The target is a phage head-tail adapter protein, or possibly one domain of it.

Target sequence: MYKPSAPFNVSMMVLVPTFENVNGVPKKTYSNDEMMIQGSFRTFGGTEKVVNGVLTLENTAVVETFFDPTIKADCRIKLLDYGEVYEIMGEPENIELRNQFLKFKVKKIGGKP

Starting minibinder sequence: GSVTEKIEVDSDSEISFVLSDDDVEVRISLDSKGVESIEIYMESLKDSYRLELTILFKGKKEKFRIRLFGEGSTQPINLYGIKIIIKLIKENN

In silico complex, binder last:
């Protein structure tokens, strides 16, 4: 059995896209998803960088959680305690193909200023 | 198999209760402040148990999905400052 690298102490909301007709046009929206997961949320050296006198931030993290095939690359993650929304980068990894844990990288929506 | 149980919470103190199936016992412990009810669905999988908790907190329903992988497995949940501890305390295999 794979052992996660950190305890699953972070509550996150999984935002699953739905398609709605807006003026007769299908549009992807992320509304009313109340499903929460528990996982770890670890930032990758989200350190401030100075490039030519300009402060540059990168807001990325790695999420590990329980295997759930409904969590896909087009989902978003919202941190319950902070309200910040992240997009999933790439396809979630089924760790060692064991159907026990998922691992994926996320990036804060809105990018850098 | 699967089992569903709903617990109405009428106290602001810490509480603990046990969800039992013939083969499995799971303990749920929480600081109950602001929690009105907890509904727990548990499903047996090949190598684990999947639990869905629907927690009514100050009129708002929140649903969590977790897994427990064997006797002694413990999973905390943090919900609006409320700590909920779920532990698989008995497994009859």
């Amino acid at each position: 059995m794979y052992k996660p690298s950190a305890p699953f102490n972070v509550s996150m909301m999984v935002l699953v896209p739905t398609f709605e007709n807006v003026n007769g046009v299908p549009k992807k929206t992320y509304s009313n998803d109340e499903m929460m997961i528990q996982g770890s949320f670890r930032t990758f050296g989200g350190t401030e960088k100075v490039v030519n006198g300009v402060l540059t931030l990168e807001n990325t993290a790695v999420v590990e959680t329980f295997f759930d095939p409904t969590i896909k690359a087009d989902c978003r993650i919202k941190l319950l305690d902070y309200g910040e929304v992240y997009e999933i980068m790439g396809e979630p990894e089924n760790i060692e193909l064991r159907n026990q844990f998922l691992k994926f990288k996320v990036k804060k929506i809105g990018g850098k200023p | 198999g699967s089992v569903t149980e709903k617990i109405e919470v009428d106290s602001d103190s810490e509480i603990s209760f046990v969800l039992s199936d013939d083969d499995v016992e799971v303990r749920i412990s929480l600081d109950s402040k602001g929690v009105e009810s907890i509904e727990i669905y548990m499903e047996s999988l090949k190598d684990s148990y999947r639990l869905e908790l629907t927690i009514l907190f100050k009129g708002k329903k929140e649903k969590f999905r977790i897994r427990l992988f064997g006797e002694g497995s413990t999973q905390p949940i943090n919900l609006y400052g409320i700590k909920i501890i779920i532990k698989l305390i008995k497994e009859n295999n």

All structures and changes in binding described here are computational predictions, unconfirmed by measurement.

In round 1, with Glu62 to Ile, Gln75 to Leu and Pro76 to Leu, the binder is expected to bind more tightly. Ile62 still lies against target Met36 and adds target Glu34. Leu75 gives up a hydrogen bond to the backbone of target Phe8 but packs against target Phe8, Gln38 and Phe66, a partly aromatic patch that plausibly suits leucine. Position 76 retains its backbone hydrogen bond to target Gln38. No substitution can be credited alone, and all three enter the parent, the best design so far.

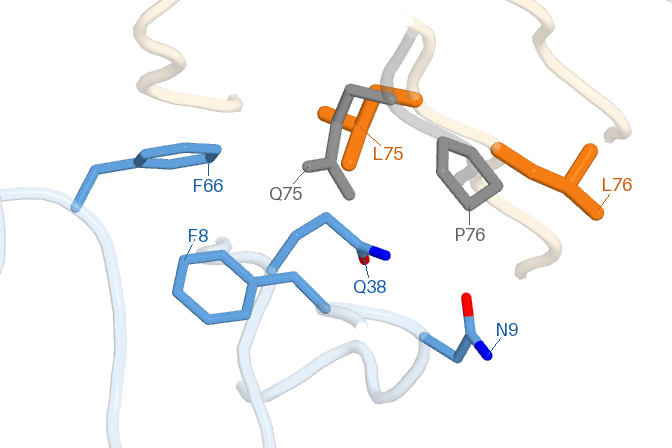
Gln75 to Leu and Pro76 to Leu, with old side chains gray, new ones orange, and target Phe8, Asn9, Gln38 and Phe66 blue. The close-ups each come from a single predicted structure, whose polar contacts are dashed; the discussion ignores those that don't recur across predictions.

When it comes to Phe64 to Trp in round 2, predicted binding improves. Both rings rest on target Met36 and Gln38, but tryptophan also hydrogen-bonds to that glutamine. Its larger ring and NH donor probably account for the gain. Trp64 is carried forward.

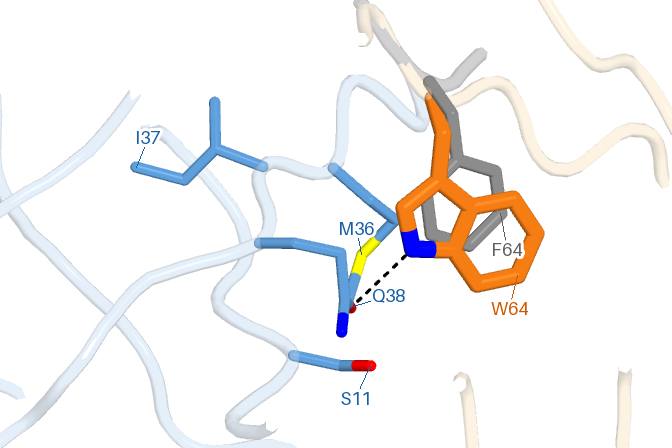
Phe64 to Trp beside target Ser11, Met36, Ile37 and Gln38.

Round 3 combines Ile62 to Leu with the reversion Leu76 to Pro; computed affinity increases relative to the parent. Position 62 still touches target Met36, and position 76 keeps its backbone bond. Elsewhere, binder Lys60 gains a salt bridge and a hydrogen bond with target Asp33, while binder Arg65 loses contacts with target Met35 and Met36. The benefit may therefore be indirect. Both substitutions are kept.

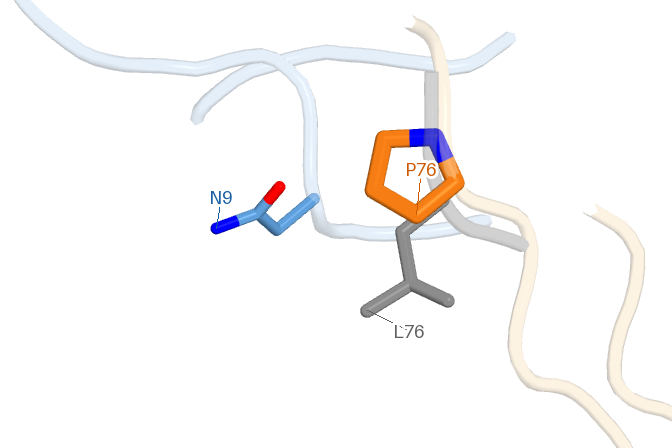
Leu76 to Pro beside target Asn9.

The round 4 variant, Lys63 to Leu, Arg67 to Gly and Asn78 to Ser, is predicted to engage the target far less strongly than the parent. Leu63 preserves backbone pairing with target Glu34 and Met36, and position 78 stays peripheral. Arg67 lies on target Phe66 and hydrogen-bonds to the backbone of target Asn99, whereas glycine only grazes the ring. That loss is a likely contributor, although it is not isolated here. The parent stands.

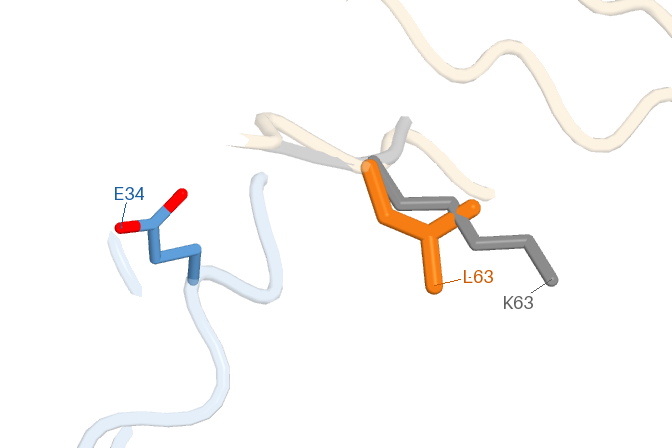
Lys63 to Leu beside target Glu34.

Round 5 sets Arg67 to Tyr and Leu75 to Asp against the parent, and predicted binding favors the parent by a wide margin. The variant cannot be placed reliably on the target, so its contacts are unknown. Both replaced side chains touch target Phe66 in the parent, suggesting that this patch is disrupted.

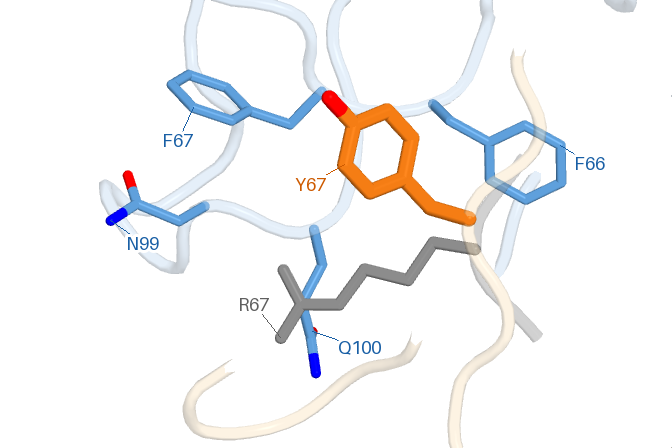
Arg67 to Tyr with target Phe66, Phe67, Asn99 and Gln100.

With Arg67 to Tyr and Asn78 to Ser in round 6, the binder is expected to bind less tightly. Tyrosine still meets target Phe66 but lacks the hydrogen bond to target Asn99, and Ser78 hardly reaches the target. Binder Lys60 also lets go of target Asp33. Contacts gained by binder Arg65 and Phe69 apparently do not compensate, and the pair is dropped.

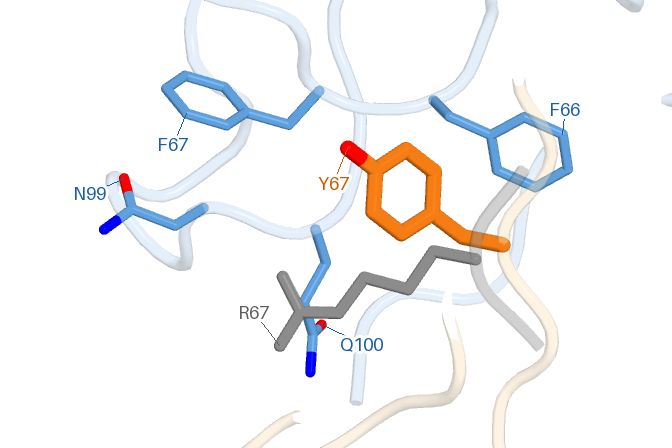
Arg67 to Tyr near target Phe66, Phe67, Asn99 and Gln100.

As for Val24 to Phe in round 7, modelled binding gets better. Neither residue makes lasting contact with the target, although binder Phe69 now settles against target Phe66. The larger side chain may adjust packing within the binder, but the contacts offer no direct explanation. Phe24 joins the parent.

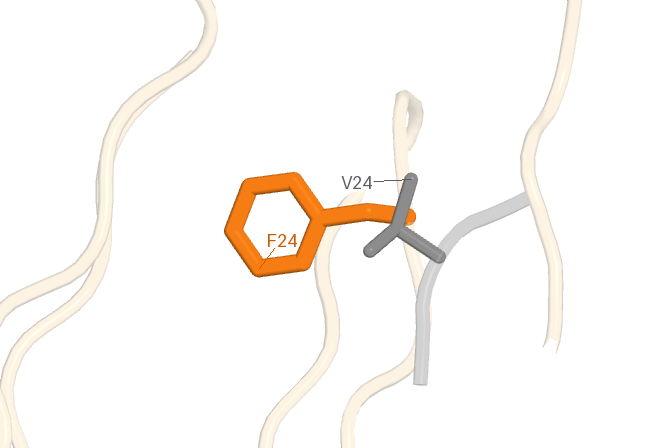
Val24 to Phe, with no target residue near enough to draw.

Round 8 introduces Leu75 to Asp alone; predicted affinity decreases relative to the parent. Leucine covers target Gln38 and Phe66, while aspartate holds no persistent contact. A short, charged side chain seems poorly suited to this surface, and Leu75 stays.

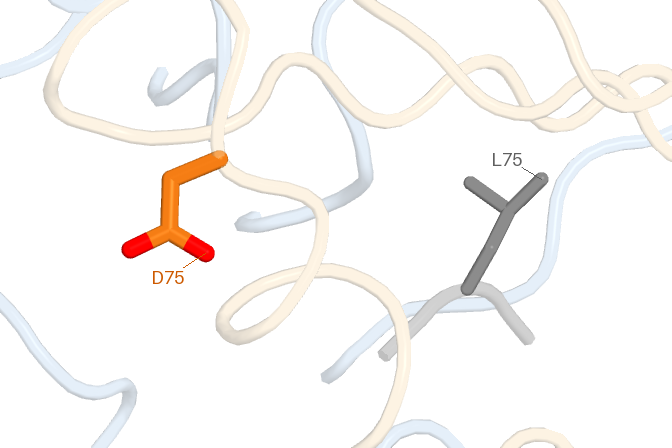
Leu75 to Asp, with the old binder overlaid on the new pose and no target residue near enough to draw.

The Arg67 to Tyr variant of round 9 is computed to engage the target less strongly than the parent. Tyrosine lies against target Phe66 and Asp68, but the bond to target Asn99 disappears, as do the links from binder Lys60 to target Asp33 and from binder Trp64 to target Ile37. A rigid ring probably cannot reproduce arginine's combination of a flexible stem for packing and a hydrogen-donating tip. Arg67 is retained.

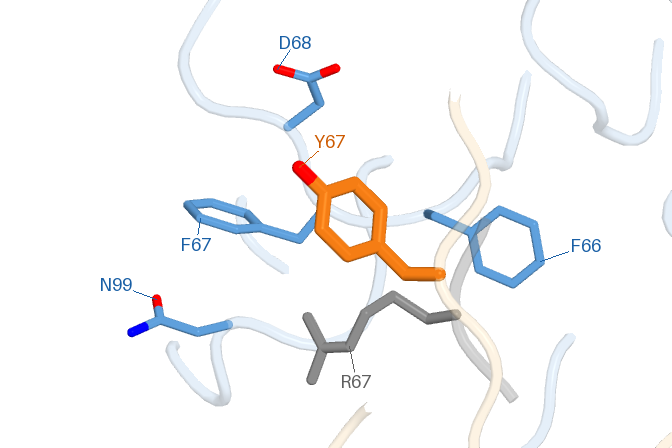
Arg67 to Tyr beside target Phe66, Phe67, Asp68 and Asn99.

Round 10 compares Lys61 to Phe, Ile66 to Met and Leu79 to Gly with the parent, which holds a large advantage in predicted binding. Phe61 largely withdraws from target Glu34, and Gly79 forfeits leucine's packing on target Ser11 and Leu80. Met66 keeps target Phe66 and adds target Gln38. Glycine may also loosen its strand, but the three effects cannot be separated. None is adopted.

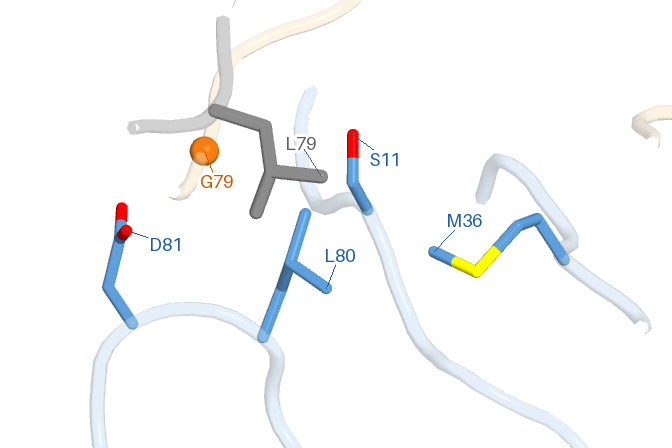
Leu79 to Gly beside target Ser11, Met36, Leu80 and Asp81.

With Ile77 to Leu in round 11, the binder is expected to bind less tightly. Both isomers sit against target Gln38, so the contacts do not explain the difference. The β-branched isoleucine may better suit the strand, and it remains in place.

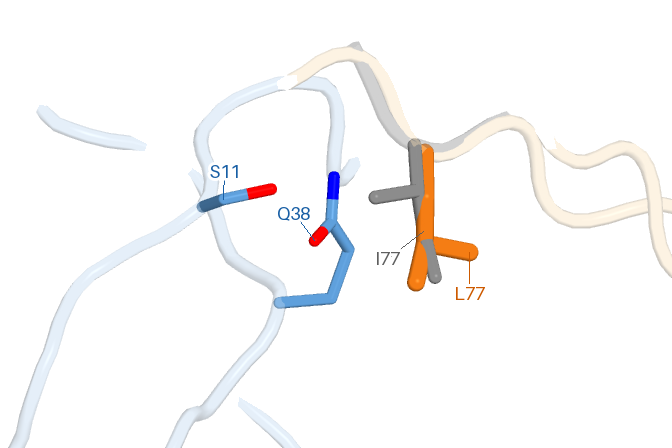
Ile77 to Leu beside target Ser11 and Gln38.

For Pro76 to Gln and Tyr80 to Asp in round 12, predicted binding gets worse. Gln76 maintains the backbone bond to target Gln38, as proline and leucine do. Binder Tyr80 leans on target Leu80, whereas aspartate merely brushes target Asp81. Lost hydrophobic contact and neighboring negative charges could both contribute, as could the removal of proline's rigidity. The parent is unchanged.

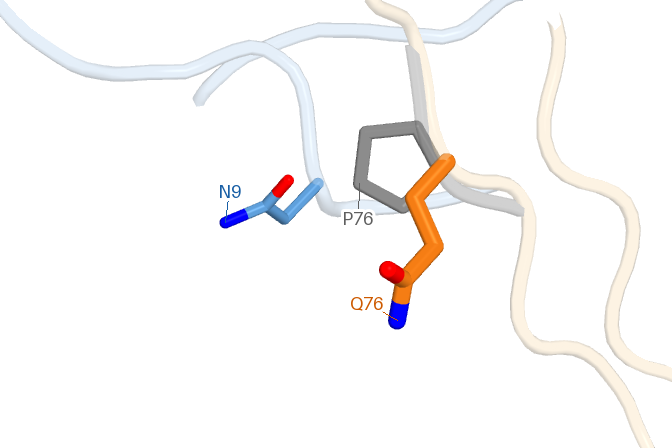
Pro76 to Gln beside target Asn9.

Round 13 makes the substitution Ile82 to Asn; computed affinity falls below the parent's. Neither residue touches the target consistently, yet binder Leu79 loses target Ser11 and Leu80, and binder Lys60 loses its hydrogen bond to target Asp33. A polar residue here may disturb the packing that supports the binding face. Ile82 is kept.

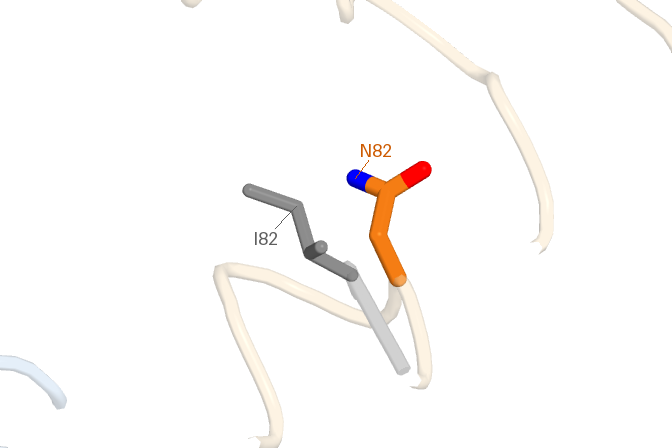
Ile82 to Asn, with no target residue near enough to draw.

The round 14 variant, Leu75 to Asp with Asn78 to Ser, is predicted to engage the target less strongly than the parent. This time Asp75 touches target Pro7 and Phe8 and hydrogen-bonds to the latter's backbone, while position 78 remains marginal. The new contacts appear not to replace leucine's packing on target Gln38 and Phe66, and the variant is set aside.

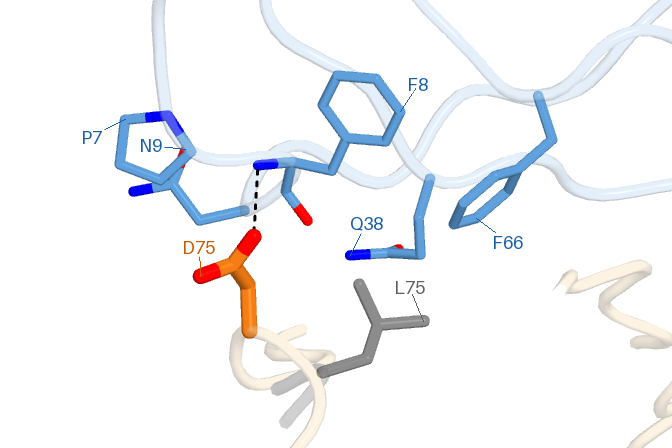
Leu75 to Asp among target Pro7, Phe8, Asn9, Gln38 and Phe66.

Round 15 weighs Arg67 to Tyr and Leu75 to Asp against the parent, now carrying Phe24, and the parent is far ahead in modelled binding. Tyr67 shifts to target Asp68 without bonding to target Asn99, and Asp75 moves to target Pro7 and Phe8. Neither now covers target Phe66. Each substitution is unfavorable alone, so their costs plausibly accumulate.

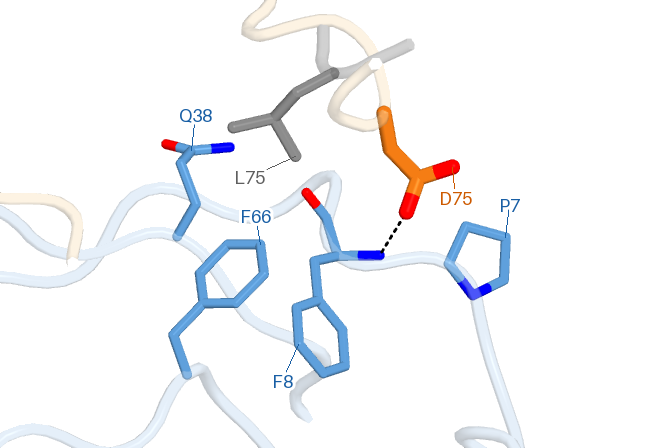
Leu75 to Asp beside target Pro7, Phe8, Gln38 and Phe66.

With Asn78 to Ser alone in round 16, the binder is expected to bind about as tightly as the parent. Both small polar residues only skim target Ser11 and Asp81. This suggests that the earlier losses involving Ser78 arise mainly from the accompanying substitutions. The parent keeps Asn78.

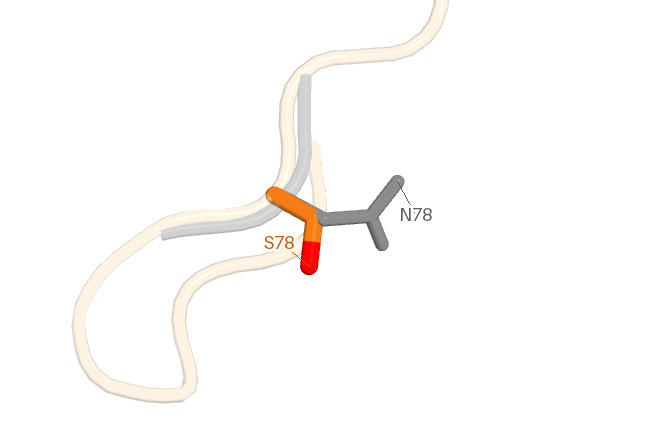
Asn78 to Ser, with no target residue near enough to draw.

When Arg67 to Tyr and Asn78 to Ser are paired in round 17, predicted binding gets much worse. Tyr67 keeps target Phe66 but lacks the bond to target Asn99, and Ser78 stays peripheral. Binder Lys60 releases target Asp33, and binder Leu62 leaves target Met36. The latter loss may help explain the larger penalty than in round 6, whose parent lacks Phe24. Neither substitution is kept.

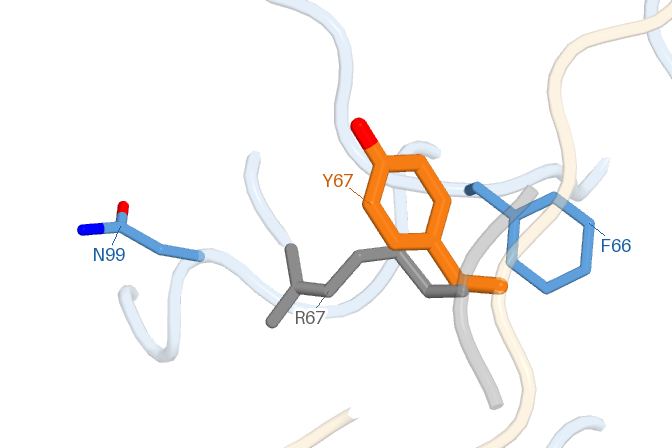
Arg67 to Tyr beside target Phe66 and Asn99.

The best design is that of round 7, differing from the start by Val24 to Phe, Glu62 to Leu, Phe64 to Trp and Gln75 to Leu. It is predicted to bind far better than the starting design, and its interface is modelled with confidence.

Final sequence: GSVTEKIEVDSDSEISFVLSDDDFEVRISLDSKGVESIEIYMESLKDSYRLELTILFKGKKLKWRIRLFGEGSTLPINLYGIKIIIKLIKENN

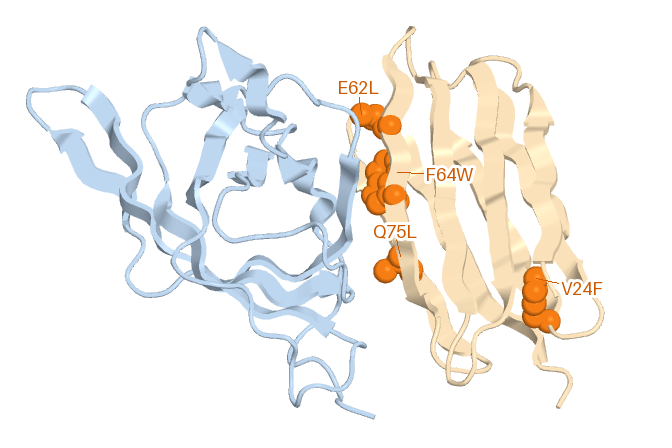
The final complex, with the target pale blue, the binder pale orange and side chains that differ from the start as orange spheres.

The predictions favor a binder strand that pairs, through the backbone at position 63, with target Glu34 and Met36. Beside it, they favor an aliphatic residue at 62 over target Met36 and a tryptophan at 64 that both packs and hydrogen-bonds at target Gln38. Target Phe66 is best covered by binder Ile66, Phe69, a nonpolar Leu75 and an Arg67 that also reaches the backbone of target Asn99. Isoleucine is preferred to leucine at binder position 77, and bulky Leu79 and Tyr80 cover target Leu80. Positively charged binder Lys60 and Arg65 complement target Asp33 and Asp68, respectively.

Away from the interface, the predictions prefer binder Phe24 and Ile82, while peripheral position 78 tolerates serine as a lone change. They disfavor tyrosine at 67 and aspartate at 75, especially together, as well as asparagine at 82. Glycine at 67 or 79 and aspartate at 80 also warrant caution, although each is tested only alongside other substitutions.